# Mutating a nanobody against an Actinomycetes DUF4259 protein

The target was a DUF4259 domain-containing protein from Actinomycetes.

Target sequence: MGSWGTGPFDNDDAMDFFGELELADPDKAMTRVRDVLVATVERPGCLEVSEANVAVAAAALVAAGRSRFARSGSQVVDEWLSTHRPHASQDDQELAIRALDRVCGTDSEWLELWQTAGKEQDVRACVENLKRVLSS

Starting nanobody, numbered sequentially rather than by an antibody scheme: EVQLVESGGGLVQAGGSLRLSCAASGFTLSEHQVGWYRQAPGKQRVVVASIGRYGWINYPDSVKGRFTISRDNAKNTVYLQMNSLKPEDTAVYYCAKYKYRNGELIFHWGQGTQVTVSS

Here is the predicted structure of the unmutated complex.
Amino acid sequence: MGSWGTGPFDNDDAMDFFGELELADPDKAMTRVRDVLVATVERPGCLEVSEANVAVAAAALVAAGRSRFARSGSQVVDEWLSTHRPHASQDDQELAIRALDRVCGTDSEWLELWQTAGKEQDVRACVENLKRVLSS
Amino acid sequence: EVQLVESGGGLVQAGGSLRLSCAASGFTLSEHQVGWYRQAPGKQRVVVASIGRYGWINYPDSVKGRFTISRDNAKNTVYLQMNSLKPEDTAVYYCAKYKYRNGELIFHWGQGTQVTVSS
């Protein structure tokens, strides 16, 4: 339940995921991001809230890999990006979009959680902004 | 209550092997970044192996190829197999887990187990 906002890194699931990336060799970071996105897209059955939080974070890192100055909403993550900005391929961008569609799909508990919290519009705006960046 | 209890340390000759165990209680080991750390006399505690909730494993170059971390989720236990031990591996070895809580990184440590490698 550790969440303090609706941005990609405003929750403990996303920060735990980032923490594992931060410990890895920098050249392996995108491979691990890609692994999360593939697991999300291929997830059979209902997508758990924590899995969705991580998928949104992973998609945000792909978006950052296009050499943008966009802030993640986390100072720790932004400092890492300033020296470790990942390189994202077109395939990575398409995969991230598919993962975001899965997160917002009917077989996912993520939106229902945010609806209950009264924050559905905020998280949809976050996802749409990420998809806009990933499609440009 | 979160507890991490290390065992398996001892005295071993250079070139030998040891297997460390860390029994975890009060949390589900597979949901956290868990690792082995060591502290030699007069030095800072450093990571020597880690395994995350996604199964990602990391080793520093100093132990890569000699140390192997593994996890048994059914026993809620993490292991460190140490082969080809060198006197430089002499240290207190700690098991630790960490997790972010409200954006802040929180560690829990075991009490440590001594490994001494004689030349």

All structures and outcomes here were predicted by computer, and none was measured.

## I57E/N58E/Y100W

The variant I57E/N58E/Y100W ranked lower than the starting design. In the binder's CDR2, Glu57 kept the backbone hydrogen bond to target Arg32, and Glu58 replaced a neutral hydrogen bond with salt bridges to target Lys28 and Arg32. In CDR3, Trp100 kept the tyrosine's contacts and also lay against target Asp12. These apparent gains did not explain the drop.

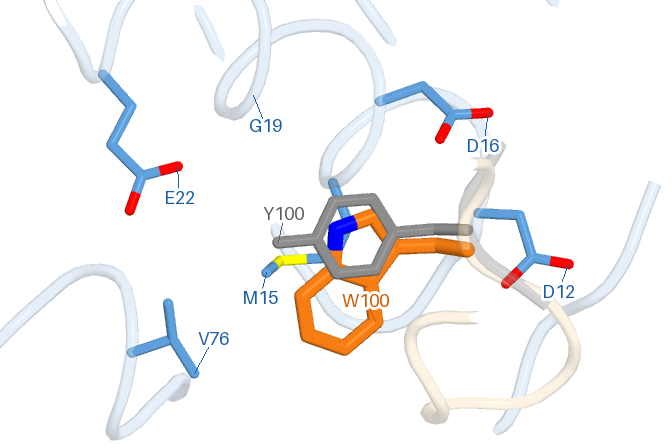
Y100W beside target Asp12, Met15 and Asp16, with the old side chain gray, the new one orange and target residues blue. These views use one predicted model apiece and draw its polar contacts as dashes; the text follows the consensus of the predictions, so the two can differ.

## N58W/Y100H

N58W/Y100H ranked far lower than the start. Binder Asn58 had hydrogen-bonded to target Arg32, and binder Tyr100 had rested on target Met15 and Asp16. The variant could not be placed reliably, so what became of those contacts was unknown.

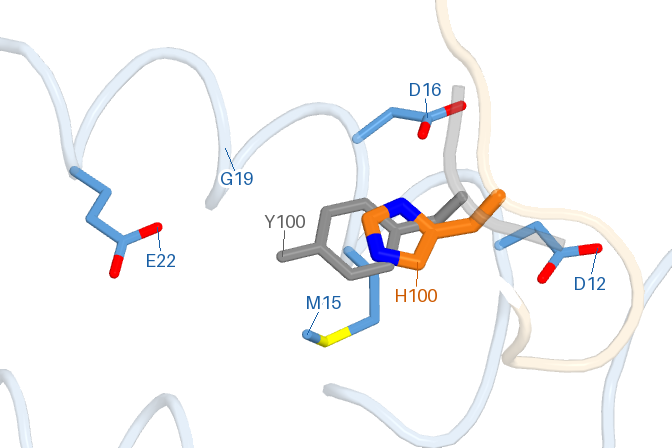
Y100H with target Met15, Asp16 and Gly19.

## W56R/Y100I

W56R/Y100I was expected to hurt greatly, and gave no dependable binding geometry. Binder Trp56 in CDR2 had covered target Phe17, Glu20, Arg32 and Val36. Arginine would plausibly cover that patch poorly and bring like charge near target Arg32, although the CDR3 mutation may also have contributed.

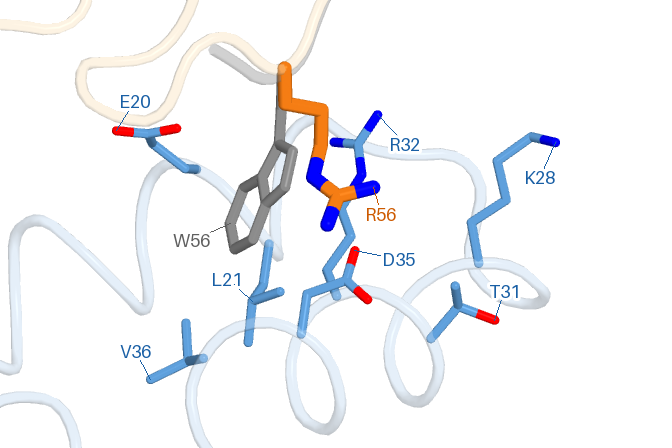
W56R laid onto the earlier design's pose, near target Glu20, Arg32 and Val36.

## R53K/N58D/N102R

R53K/N58D/N102R ranked higher and became the best design so far. Binder Asp58 stayed against target Leu23 and formed salt bridges with target Lys28 and Arg32, adding complementary charge with little change in size. Binder Arg102 kept the backbone hydrogen bond to target Asp12 and reached target Trp4. Binder Lys53 retained the backbone bond to target Glu20 but lacked the arginine's salt bridge to target Asp16. No single mutation could be credited.

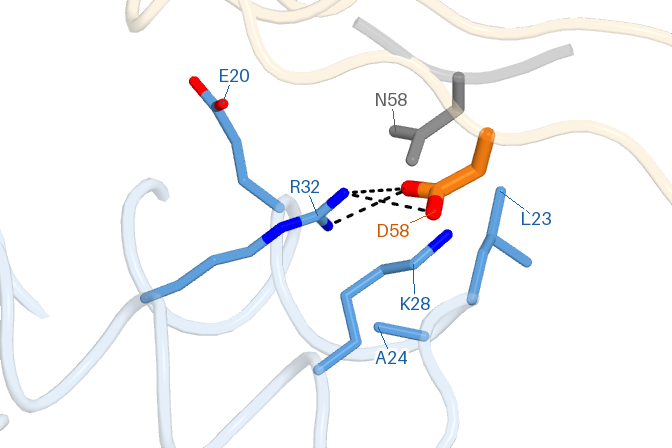
N58D with target Leu23, Lys28 and Arg32.

## G52H/K99N/R101K

Against that new design, G52H/K99N/R101K ranked far lower, with no trustworthy placement. Binder Gly52 had only grazed target Glu20, as binder Arg101 had target Asp12, while binder Lys99 had paired with target Asp16. Histidine may not have fitted where glycine sat, but this was not tested alone.

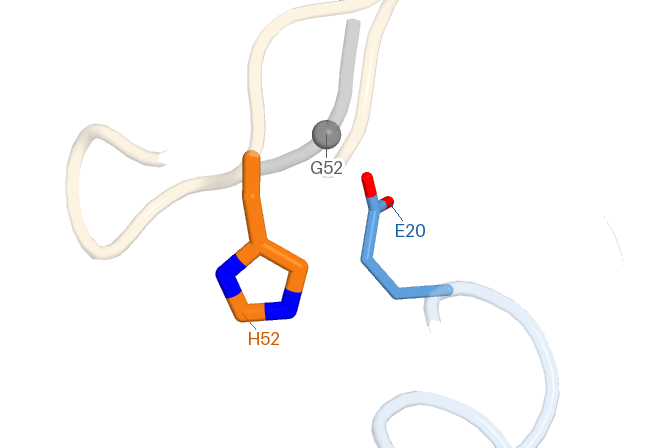
G52H beside target Glu20.

## W56Y/D58Y/Y100K

W56Y/D58Y/Y100K was expected to hurt badly. It shrank the binder's aromatic side chain at 56, removed the acid facing target Lys28 and Arg32, and replaced the ring on target Met15 with a flexible cation. The modelled complex was too uncertain to show which change mattered.

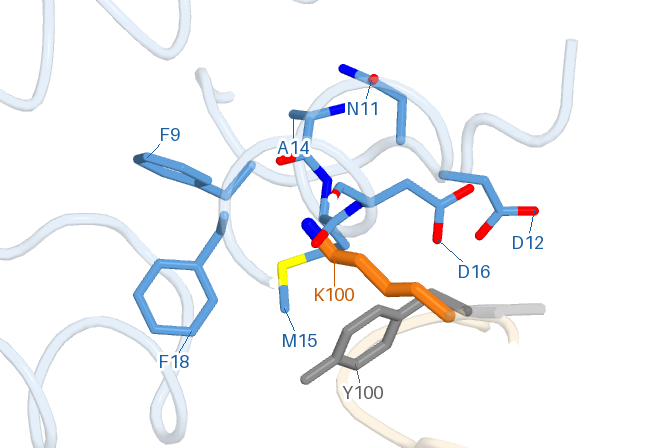
Y100K superimposed on the earlier design's pose, near target Asp12, Met15 and Asp16.

## Y98H/Y100H/R102S

Y98H/Y100H/R102S left the ranking about unchanged and was not kept. Binder His98 lost a marginal contact with target Gly19, and binder Ser102 no longer reached target Trp4. Binder His100, however, added packing on target Asp12 and Asp16 and a hydrogen bond to the latter. Elsewhere, framework Lys64 gained a salt bridge to target Asp25, while binder Gln33 lost its bond to the target Glu20 backbone. Gains and losses may have cancelled. Since histidine was tolerated at 100 here, N58W became the likelier culprit in N58W/Y100H.

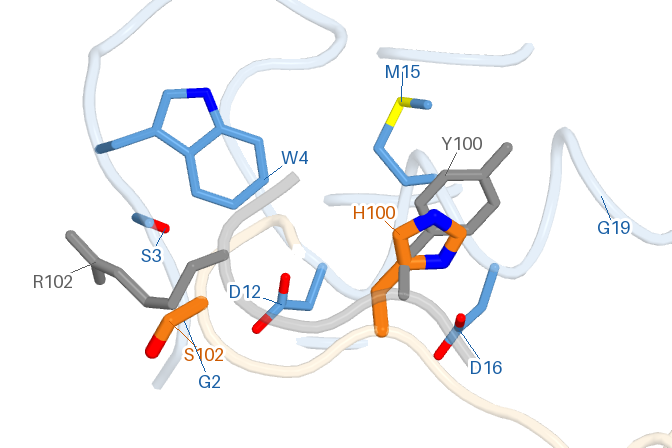
Y100H and R102S with target Trp4, Asp12, Met15 and Asp16.

## Q33T/Y54H/Y100I

Q33T/Y54H/Y100I ranked far lower than the best design so far. Binder Gln33 in CDR1 and Tyr54 in CDR2 had both leaned on target Glu20, and the tyrosine also on target Phe17. Shorter side chains at all three positions may have fallen short of the target, but there was no reliable structure to check.

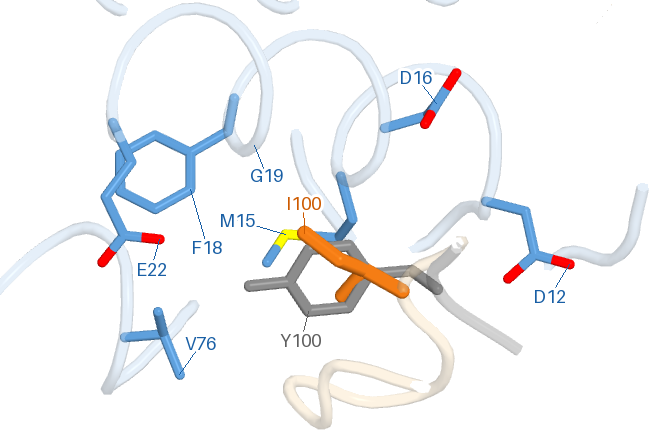
Y100I with target Met15, Asp16 and Phe18.

## K99R/Y100F

K99R/Y100F was expected to hurt severely, and left the binder's position unresolved. The mutations preserved both the positive charge facing target Asp16 and the ring facing target Met15. Losing the hydroxyl or adding the bulkier guanidinium may have mattered, but the known contacts did not account for so large a fall.

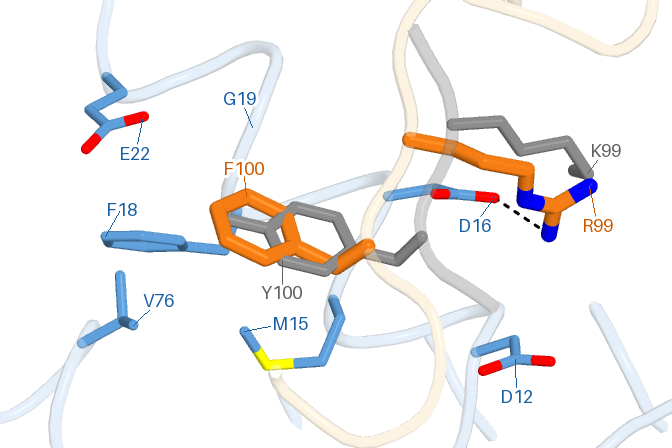
Y100F and K99R with target Met15, Asp16 and Glu22.

## K99Y/F107I

K99Y/F107I was expected to help, and both mutations were carried forward. Binder Tyr99 gave up the salt bridge to target Asp16 and merely brushed it, while binder position 107 made no lasting target contact before or after. New packing appeared elsewhere: binder Gln33 met target Leu23, binder Tyr98 settled on target Gly19, and binder Asp58 shifted from target Leu23 to Ala24. The benefit may therefore have been indirect, through the shape of CDR3.

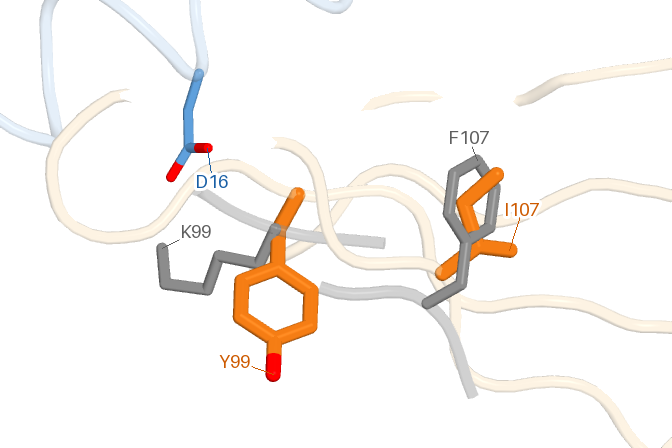
K99Y and F107I with target Asp16.

## Y98R

Y98R ranked higher still and became the best design so far. Binder Tyr98 had lain on target Gly19 and Leu23 and hydrogen-bonded to target Glu22. Arginine turned that bond into a salt bridge, hydrogen-bonded to the Gly19 backbone and stayed against Leu23. Its long aliphatic stem and charged tip apparently suited a helix presenting a leucine beside an acid. The gain came even though binder Asp58 lost its salt bridge to target Lys28.

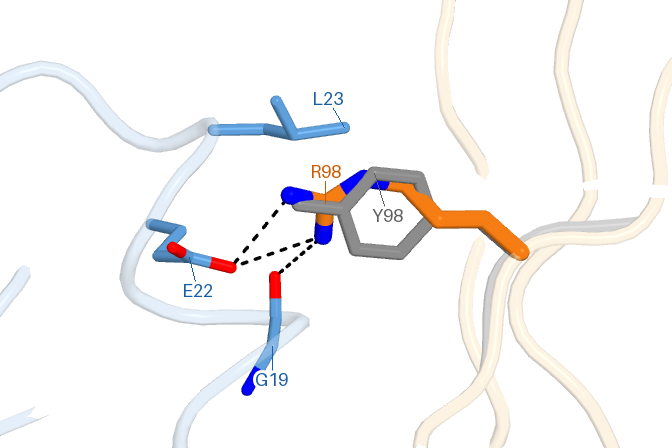
Y98R with target Gly19, Glu22 and Leu23.

## I57N/R98K/R102S

I57N/R98K/R102S ranked lower than the Arg98 design. Binder Lys98 kept the salt bridge to target Glu22 but lost target Gly19 and Leu23, suggesting that charge alone was not enough. That reading was tentative, because binder Ser102 also lost target Trp4 and binder Tyr100 came off target Phe18. Binder Asn57 made a backbone hydrogen bond to target Arg32.

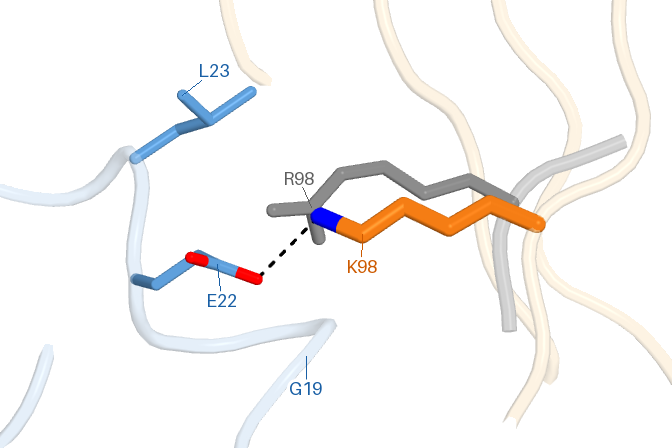
R98K with target Gly19, Glu22 and Leu23.

## L29V/Q33I/K53R

L29V/Q33I/K53R was expected to hurt. Binder Ile33 sat against target Gly19 and Glu20 but could not donate glutamine's hydrogen bond to the Gly19 backbone, and binder Tyr54 slipped off Glu20. Either loss might have contributed. Binder Arg53 kept the backbone bond to target Glu20 without recovering its original salt bridge, and binder position 29 still had no stable target contact.

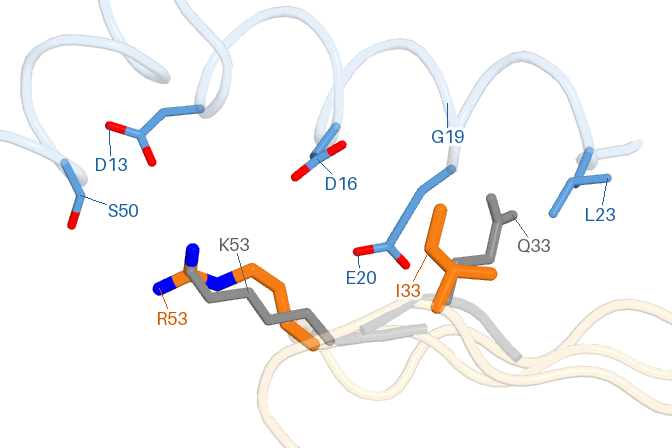
Q33I and K53R with target Asp16, Gly19 and Glu20.

## R98L

R98L ranked lower. Binder Leu98 held none of the arginine's contacts with target Gly19, Glu22 or Leu23, and framework Lys64 lost its salt bridge to target Asp25. Binder Asp58 regained target Lys28, evidently without making up the difference. Leucine was probably too short and too nonpolar for this site.

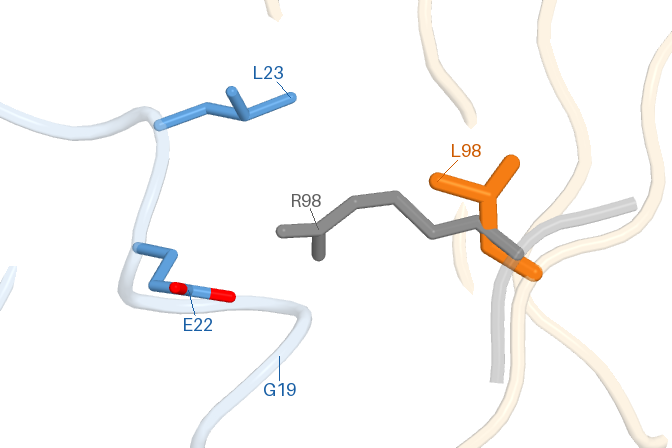
R98L with target Gly19, Glu22 and Leu23.

## R102G

R102G made essentially no difference and was not adopted. Binder Gly102 lost the contact with target Trp4 but kept the backbone hydrogen bond to target Asp12, which needs no side chain. Binder Arg101 gained a salt bridge to that aspartate, and framework Val47 met target Leu23, perhaps compensating.

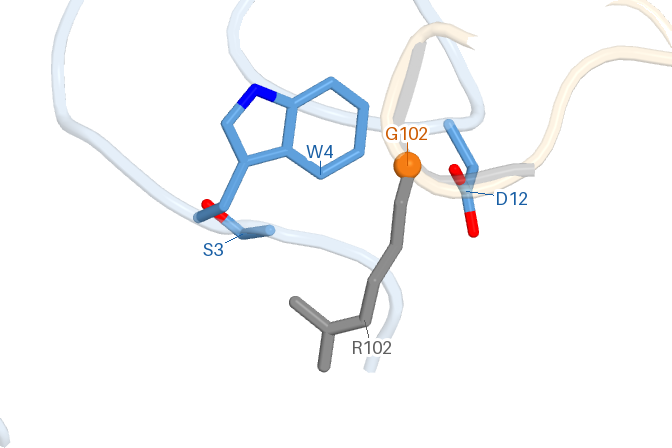
R102G with target Ser3, Trp4 and Asp12.

## Y54W

Y54W ranked about level with the best design so far, so tyrosine stayed. Binder Trp54 kept target Phe17 and Glu20 and extended to target Asp16 and Val54, while binder Gln33 lost its hydrogen bond to the target Gly19 backbone. The wider footprint brought no predicted benefit.

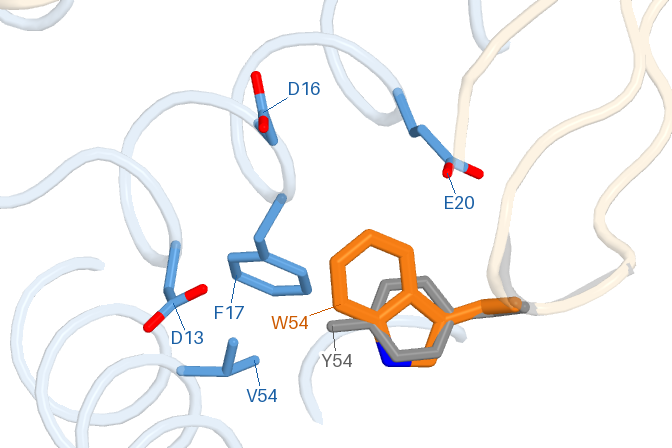
Y54W with target Asp16, Phe17, Glu20 and Val54.

## R53K/N58D/Y98R/K99Y/N102R/F107I

The best design overall carried R53K/N58D/Y98R/K99Y/N102R/F107I. It ranked far higher than the start, and its interface was predicted with confidence.

Final sequence: EVQLVESGGGLVQAGGSLRLSCAASGFTLSEHQVGWYRQAPGKQRVVVASIGKYGWIDYPDSVKGRFTISRDNAKNTVYLQMNSLKPEDTAVYYCAKRYYRRGELIIHWGQGTQVTVSS

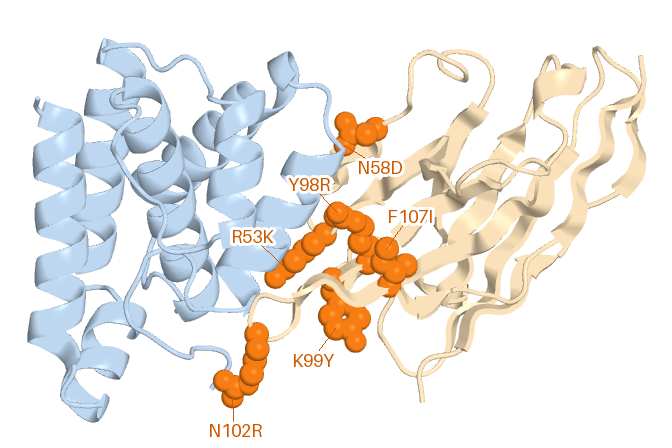
The final complex, with the target pale blue, the binder pale orange and side chains that differ from the start as orange spheres.

The clearest preference in the predictions was for arginine at binder position 98, where it engaged target Gly19, Glu22 and Leu23 together and outranked both tyrosine and leucine. The favored design also relied on binder aromatics: Trp56 over target Phe17, Glu20, Arg32 and Val36, and Tyr100 over target Met15, Phe18, Gly19, Glu22 and Val76. Binder position 54 accepted tyrosine or tryptophan.

Around this core, the predictions favored matched polar groups, with binder Asp58 facing target Arg32, framework Lys64 facing target Asp25, and binder Gln33 donating to the target Gly19 backbone. Binder positions 53 and 102 supplied backbone hydrogen bonds, and 102 tolerated losing its side chain. Binder position 99 did not need its charge.

The predictions argued against a nonpolar residue at binder position 98. Less certainly, because these mutations came in combinations, they disfavored adding bulk at binder Gly52, placing an aromatic at 58, and replacing binder Gln33, Trp56 or Tyr100, although histidine at 100 was tolerated in one setting.